User: What chemical problem does this site pose for an antibody? The target is a glutaredoxin family protein from Actinomycetota, possibly just one domain of it, and the binder is an Fv.

Target sequence: MSLVLFSRPGCHLCDDARVILDRLGEPYEEVDITVDDALHAAYLERIPVVALDGKELFELFVDEPALRGRLDRVNRR

Starting Fv: VH: QITLKESGPTLVKPTQTLTLTCTFSGFDADDAGMVISWIRQPPGKALEWLALIMYIGKTRNNPSLKSRLTVTKDTSKNQVVLTMTNMDPVDTATYYCARMIWDYEEDYWGQGTLVTVSS VL: DIQMTQSPSSLSTSVGDRVTITCRASQGINYDVAWYQQKPGKAPKLLIYEADFLQSGVASRFSGSGSGTDFTFTISSLQPEDVATYFCQQKFTKYYTFGQGTKLEIK

Predicted starting complex, target first:
């Protein structure tokens, strides 16, 4: 299970997403999109983006109940 | 009670622009996580996803149709509008609008409207 | 984009029989497959989501399984009201694609 937060420094919505992810307690990788021109072009107007196993589940706003439900279903497998 | 209904012309000539309206009730298209999709189905053939509009107004179009598609939303009228340019006989299909929440599967569909593209 | 290849294209069987329909994705899509039922003249109805979860209000004779590239939809005991066309759909990428459909009939 690979949970990823795409973000950048100084992103207030990304801070909100991080609070949600931290509260859920699942390990995640944070990827700074500013380190790569391709990432920056792909994500700048979409961050924060939360992805699970390569699927982008949320952008801009994270629904905590929906993310918890998805993680629970993955863990049940 | 959630409902969606497609309306618009049933006959369009080649090269014309199709405009379809999805009128819905039972939810607010601006509520967090709400998404309206457009899907079509040629007679006897597979479903094809066309486009969507998110609660924040951001859109996503099927890349195979390039810039032919435009989706707009008028929340005050409970409407989402699909515009598809340069219609061709191969675009003859039943057109559906459907509601999704947070990029989940389409859980409520309109009845569909058949659009025929012919001279 | 991701192609979904559905098999068989059509199937004719008897009431009470077990029905199996498969879908193969052109690349790995984890569990991100839905199965829909479409009766003539009607919009599709969602039956199965995330490969193997039953949508609320759907009969328990319907089930799904699989992960990665190979997915199976099963009707454990075919009923007369199950005559329909069935579609798989991938929702792994942002540009969703459907299988070509399986037309199910009763002998």
């Amino acid at each position: 299970m690979s949970l990823v937060l795409f973000s950048r420094p100084g992103c207030h919505l990304c801070d909100d997403a991080r609070v949600i992810l931290d509260r859920l307690g699942e390990p995640y990788e944070e990827v700074d999109i500013t380190v790569d021109d391709a990432l920056h072009a792909a994500y700048l107007e979409r961050i924060p983006v939360v992805a699970l196993d390569g699927k982008e589940l949320f952008e801009l706003f994270v629904d905590e109940p929906a993310l918890r439900g998805r993680l629970d279903r993955v863990n049940r497998r | 009670q959630i409902t969606l209904k497609e309306s618009g012309p049933t006959l369009v000539k080649p090269t014309q622009t199709l405009t379809l309206t999805c009128t819905f009730s039972g939810f607010d298209a601006d509520d967090a996580g709400m998404v309206i999709s457009w899907i079509r189905q040629p007679p006897g053939k597979a479903l094809e996803w066309l486009a969507l509009i998110m609660y924040i107004g951001k859109t996503r179009n099927n890349p195979s149709l390039k810039s032919r598609l435009t989706v707009t939303k008028d929340t005050s009228k409970n409407q989402v509008v699909l515009t598809m340019t340069n219609m061709d006989p191969v675009d003859t299909a039943t057109y559906y609008c459907a509601r999704m929440i947070w990029d989940y599967e389409e859980d409520y569909w309109g009845q569909g409207t058949l659009v025929t593209v012919s001279s | 984009d991701i192609q979904m290849t559905q098999s068989p294209s059509s199937l004719s069987t008897s009431v009470g029989d077990r029905v199996t329909i498969t879908c193969r994705a052109s690349q790995g899509i984890n569990y991100d497959v839905a199965w829909y039922q479409q009766k003539p003249g009607k919009a599709p109805k969602l039956l199965i989501y995330e490969a193997d979860f039953l949508q609320s209000g759907v009969a328990s004779r319907f089930s799904g399984s699989g992960s990665g590239t190979d997915f199976t939809f099963t009707i454990s005991s075919l009923q007369p009201e199950d005559v329909a066309t069935y579609f798989c759909q991938q929702k792994f990428t942002k540009y969703y694609t459907f299988g070509q459909g399986t037309k199910l009939e009763i002998k």

Model: The site mixes acidic, basic and hydrophobic side chains across strands and loops, beside an arginine-rich helix. A binder has to cover the greasy parts while giving partners to the charges and backbone groups it shields from water. All structures and binding outcomes here come from a computational model, with nothing measured. Residues are numbered sequentially along each chain, without an antibody numbering scheme.

User: With the starting Fv as the parent sequence, what does light-chain p.Phe92Leu in CDR-L3 do?

Model: Predicted affinity decreases. Phenylalanine lies against target Gly54 and Lys55, whereas leucine reaches only Lys55, and light-chain Asn30 loses its hydrogen bond to the target Asp53 backbone. A flat ring probably covers the exposed backbone at glycine better than a branched side chain does. New heavy-chain contacts, including a salt bridge from Arg60 to target Glu59, do not appear to compensate.

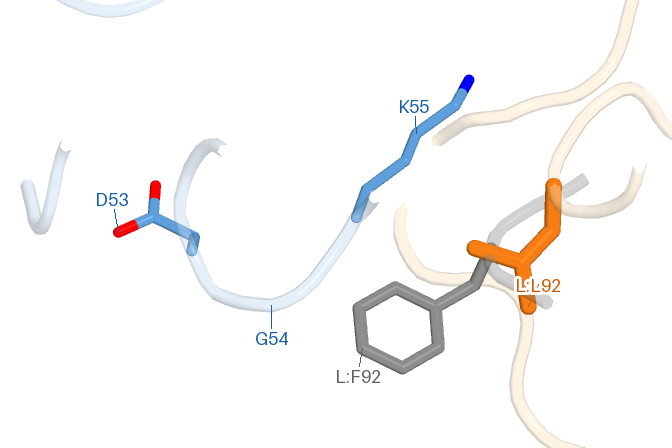
Light-chain p.Phe92Leu, with the old side chain gray, the new one orange, and target Asp53, Gly54 and Lys55 blue. Throughout, dashed lines are the polar contacts of just the one model drawn; only those that persist from model to model count as bonds in the text.

User: What about light-chain p.Asp32Pro in CDR-L1?

Model: This candidate is far less likely to bind, by the model. Aspartate forms salt bridges with target Lys55 and Arg70; with proline, the model cannot place the binder reliably. Proline removes the charge and also restricts the backbone, so the damage may reflect a distorted loop as well as lost ion pairs.

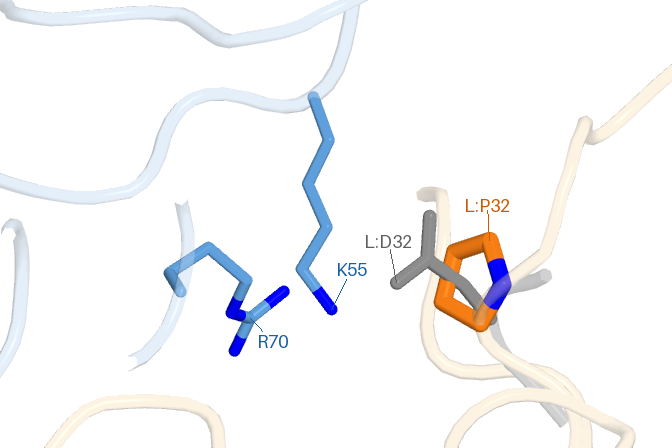
Light-chain p.Asp32Pro with target Lys55 and Arg70.

User: How do heavy-chain p.Lys58Arg and p.Arg60Tyr fare together in CDR-H2?

Model: The pair ranks higher and becomes the parent sequence. Arg58 keeps lysine's salt bridge to target Glu59 and now rests against both Glu59 and Arg46, despite the latter's like charge. Its flat guanidinium group may offer more packing surface. Position 60 only grazes the target before and after. Elsewhere in the heavy chain, Ala32 gains contact with target Phe61 and Asp63, and Met54 with Glu59, while Tyr55 stops packing against Phe61. The contacts point toward Arg58, but neither swap is tested alone.

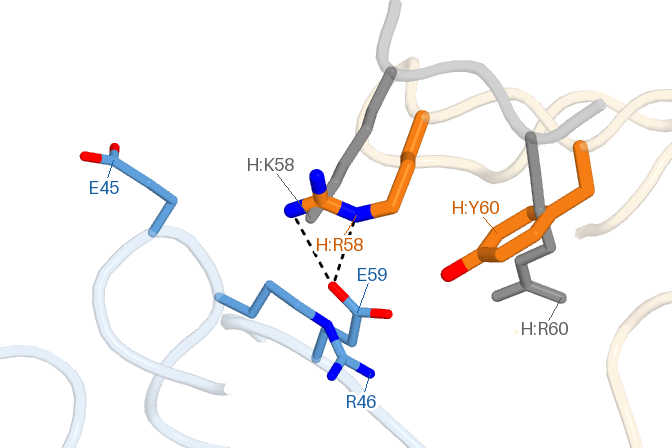
Heavy-chain p.Lys58Arg and p.Arg60Tyr with target Glu45, Arg46 and Glu59.

User: And heavy-chain p.Ala32Ile in CDR-H1?

Model: It is predicted to be tolerated, with no clear gain, so the parent sequence stays. Alanine already meets target Phe61, Val62 and Asp63, and isoleucine extends that to Phe58. There seems to be room for a larger hydrophobic group, but little reward for filling it.

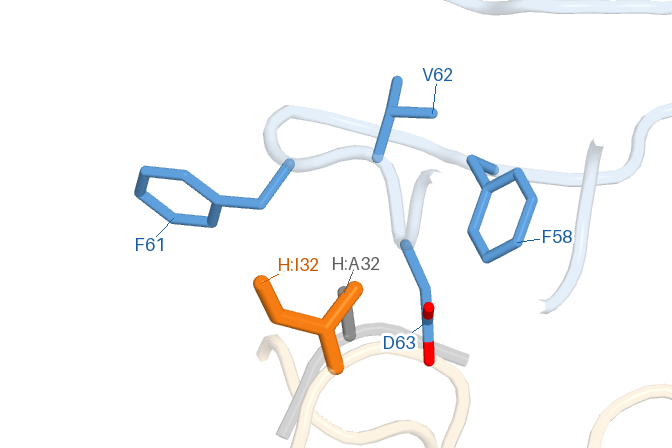
Heavy-chain p.Ala32Ile with target Phe58, Phe61, Val62 and Asp63.

User: What happens with heavy-chain p.Met54Phe in CDR-H2 plus light-chain p.Phe53Tyr in CDR-L2?

Model: The candidate is inferior by the score. Heavy-chain Phe54 sits against target Glu59 as methionine does, and light-chain Tyr53 retains the ring's contacts with target Arg73 and Arg77. Light-chain Lys94 even gains a salt bridge to target Glu56, so the contacts do not explain the decline.

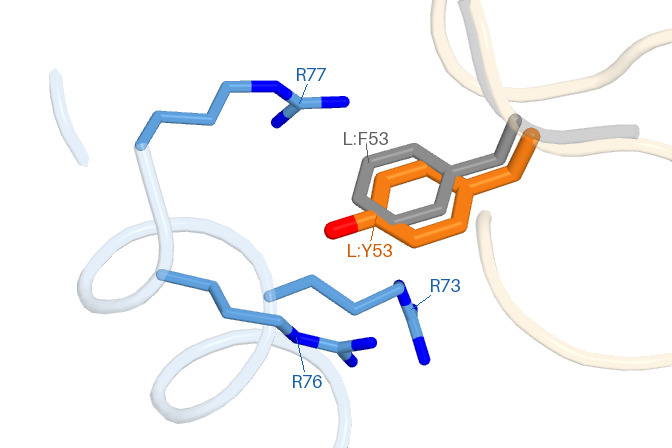
Light-chain p.Phe53Tyr with target Arg73, Arg76 and Arg77.

User: What does heavy-chain p.Met54Phe do by itself?

Model: It also ranks lower than the parent sequence. Contact with target Glu59 persists, but heavy-chain Trp102 comes away from target Phe58 and Arg70, and light-chain Lys94 loses a hydrogen bond to the target Glu56 backbone. A rigid ring may disturb neighbors that flexible methionine accommodates. This swap could account for the previous result, leaving the effect of light-chain Tyr53 unresolved.

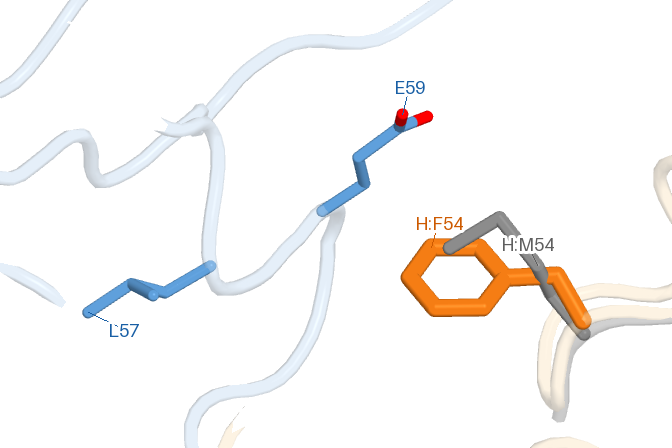
Heavy-chain p.Met54Phe with target Leu57 and Glu59.

User: How about heavy-chain p.Gly33Val in CDR-H1 with light-chain p.Asn30Val in CDR-L1?

Model: Predicted affinity decreases sharply. Heavy-chain position 33 trades a glancing contact with target Phe58 for one with Asp63. Light-chain Asn30 donates a hydrogen bond to the target Asp53 backbone, while valine, lacking a polar side chain, finds no lasting contact. That loss is a plausible contributor, though replacing glycine could also strain its loop.

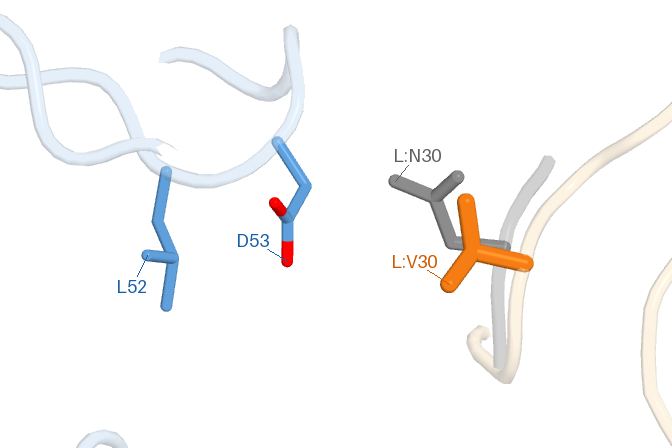
Light-chain p.Asn30Val with target Leu52 and Asp53.

User: And heavy-chain p.Gly33Leu together with p.Tyr104Phe in CDR-H3?

Model: The combination is predicted to be damaging. Where glycine skims target Phe58, Leu33 presses against Asp63, and neighboring heavy-chain Ala32 loses its contacts with target Phe61 and Asp63. Phe104 gives up tyrosine's packing against target Arg73 and only brushes Ala66. Either a shifted CDR-H1 or the missing hydroxyl could be responsible.

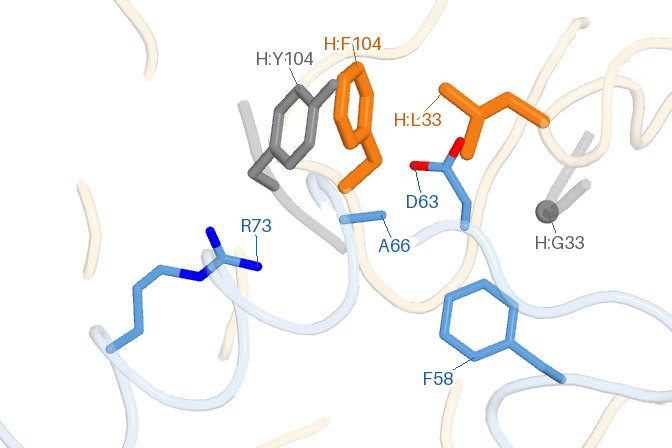
Heavy-chain p.Gly33Leu and p.Tyr104Phe with target Phe58, Asp63, Ala66 and Arg73.

User: What follows from heavy-chain p.Arg58Glu with light-chain p.Asn30Arg?

Model: This candidate ranks far lower. Heavy-chain Glu58 holds none of arginine's contacts with target Arg46 and Glu59, and heavy-chain Met54 also leaves Glu59. An acid might seem suited to Arg46, but it probably meets repulsion from Glu59 and Glu45. Light-chain Arg30 exchanges the backbone hydrogen bond at target Asp53 for a salt bridge to its side chain, which does not rescue the pair and may carry its own cost.

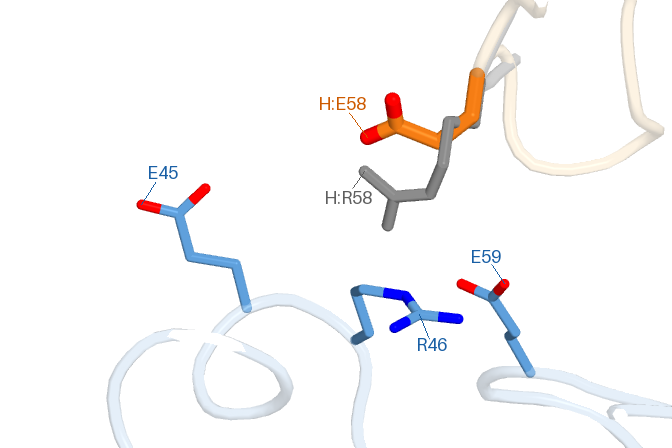
Heavy-chain p.Arg58Glu with target Glu45, Arg46 and Glu59.

User: What about heavy-chain p.Gly33Phe with light-chain p.Asp32Trp?

Model: Predicted affinity is about unchanged, and the parent sequence is kept. Heavy-chain Phe33 spreads over target Phe58, Phe61, Val62 and Asp63, partly taking over from heavy-chain Ala32. Light-chain Trp32 forfeits the salt bridges to target Lys55 and Arg70, but lies against Leu52 and Lys55 and hydrogen-bonds to the Asp53 backbone. New packing may offset the lost charge pairing. In this combination, at least, neither the glycine nor the aspartate is indispensable.

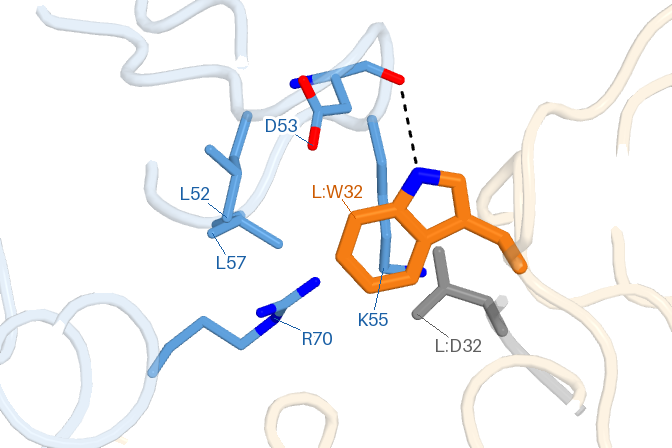
Light-chain p.Asp32Trp with target Leu52, Asp53, Lys55, Leu57 and Arg70.

User: How does heavy-chain p.Ile56Ser in CDR-H2 fare?

Model: Predicted affinity increases, and this candidate becomes the parent sequence. Isoleucine leans on target Glu59 and Leu60. Serine lets go of Leu60 but stays against Glu59 and adds a hydrogen bond to it, while heavy-chain Tyr55 also settles against that glutamate. The likely reason is that a partly covered acidic residue is better served by a small hydroxyl donor than by hydrocarbon.

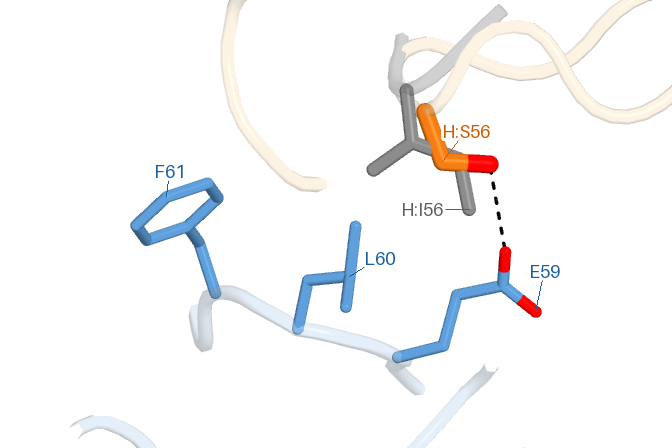
Heavy-chain p.Ile56Ser with target Glu59, Leu60 and Phe61.

User: And heavy-chain p.Arg58Lys with light-chain p.Phe92Val?

Model: By the score, it is markedly inferior. In the parent sequence, heavy-chain Arg58 hydrogen-bonds to the target Glu45 backbone, lies along Arg46 and pairs with Glu59. Lysine scarcely reaches Arg46 or Glu59, and heavy-chain Ser56 loses its hold on Glu59 too. Light-chain Val92 repeats the leucine pattern, losing target Gly54 along with the bond from light-chain Asn30 to target Asp53. Both swaps plausibly contribute, in unknown shares.

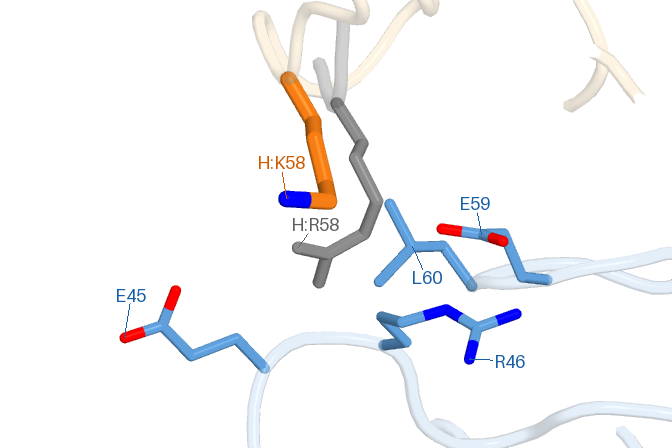
Heavy-chain p.Arg58Lys, with the old binder laid onto the new pose, beside target Glu45, Arg46, Glu59 and Leu60.

User: What do heavy-chain p.Ala32Ile and p.Tyr104Gly do together?

Model: They rank about level with the parent sequence and are not carried forward. Ile32 again adds target Phe58 to alanine's contacts. Gly104 loses tyrosine's hydrogen bond to target Asp63 and its packing against Ala66. Meanwhile, heavy-chain Asp103 gains a salt bridge to target Arg73, and light-chain Asp32 loses one to target Lys55. The tyrosine looks dispensable here, although compensation may hide a cost.

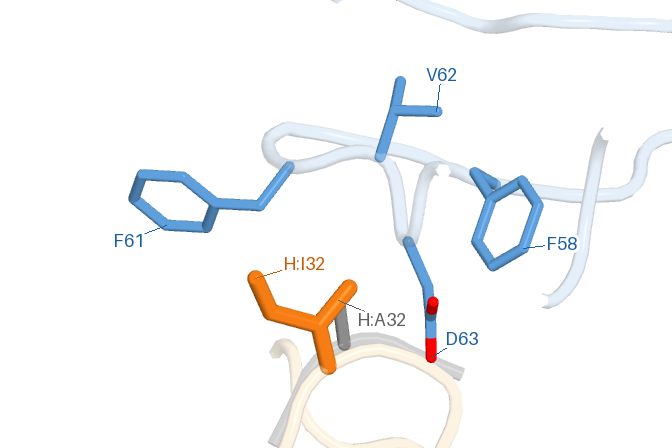
Heavy-chain p.Ala32Ile beside target Phe58, Phe61, Val62 and Asp63.

User: How about heavy-chain p.Met54Leu with p.Trp102Phe in CDR-H3?

Model: The pair is predicted to be tolerated, without displacing the parent sequence. Leu54 makes fainter contact with target Glu59 than methionine does. Tryptophan spans target Lys55 through Phe58; Phe102 still covers Leu57 and Phe58, and its backbone hydrogen-bonds to Lys55. Heavy-chain Asp103 gains a salt bridge to target Arg70. A smaller aromatic ring apparently suffices on this strand.

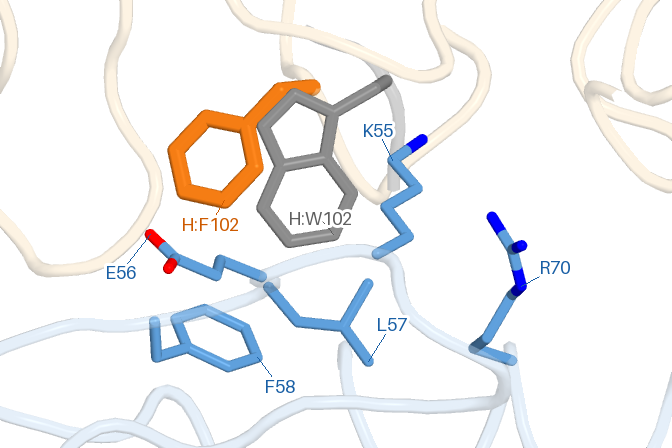
Heavy-chain p.Trp102Phe with target Lys55, Glu56, Leu57, Phe58 and Arg70.

User: What happens with heavy-chain p.Arg58Phe and light-chain p.Phe92Tyr?

Model: The model rates this candidate less likely to bind. Heavy-chain Phe58 contacts target Glu45, Arg46, Glu59 and Leu60, but cannot supply arginine's salt bridge or hydrogen bond. Light-chain Tyr92 keeps the packing against target Gly54 and Lys55 and adds a hydrogen bond to the Asp53 backbone. Losing arginine's polar contacts is the likelier cause, though the swaps are not separated.

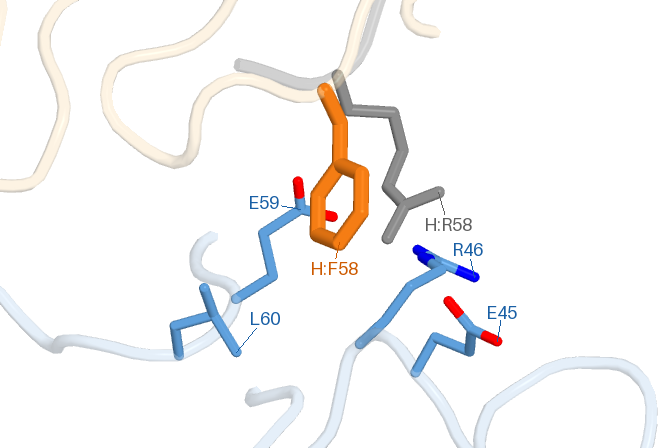
Heavy-chain p.Arg58Phe with target Glu45, Arg46, Glu59 and Leu60.

User: Which design ranks highest overall?

Model: The one carrying heavy-chain p.Ile56Ser, p.Lys58Arg and p.Arg60Tyr, all in CDR-H2. It ranks far higher than the starting Fv, and its interface is predicted with confidence.

Final Fv: VH: QITLKESGPTLVKPTQTLTLTCTFSGFDADDAGMVISWIRQPPGKALEWLALIMYSGRTYNNPSLKSRLTVTKDTSKNQVVLTMTNMDPVDTATYYCARMIWDYEEDYWGQGTLVTVSS VL: DIQMTQSPSSLSTSVGDRVTITCRASQGINYDVAWYQQKPGKAPKLLIYEADFLQSGVASRFSGSGSGTDFTFTISSLQPEDVATYFCQQKFTKYYTFGQGTKLEIK

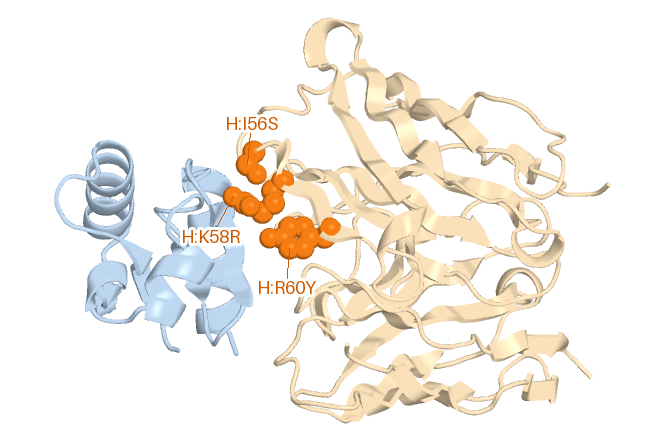
The whole final complex, with the target pale blue, the binder pale orange and side chains that differ from the start as orange spheres.

User: What does this target want from a binder?

Model: The predictions favor polar partners around target Glu59: a small hydrogen-bond donor at heavy-chain 56 and arginine at heavy-chain 58, with methionine or perhaps leucine at heavy-chain 54. Aromatic rings at light-chain 92 and heavy-chain 102 cover the stretch from target Gly54 to Phe58, while light-chain Asn30 holds the Asp53 backbone. Alanine at heavy-chain 32 is enough for the patch around target Phe61.

The target's basic residues, Lys55, Arg70, Arg73 and Arg77, are met by light-chain Asp32, Glu50 and Asp52, backed by light-chain Tyr31, Tyr49 and Phe53. Most of these are never varied, so their importance is inferred from contacts.

The predictions disfavor proline at light-chain 32, branched aliphatic residues at light-chain 92 and phenylalanine at heavy-chain 54. Every candidate that replaces heavy-chain Arg58 or light-chain Asn30 also ranks lower, though always alongside another swap. Extra hydrophobic contact alone brings no clear predicted gain.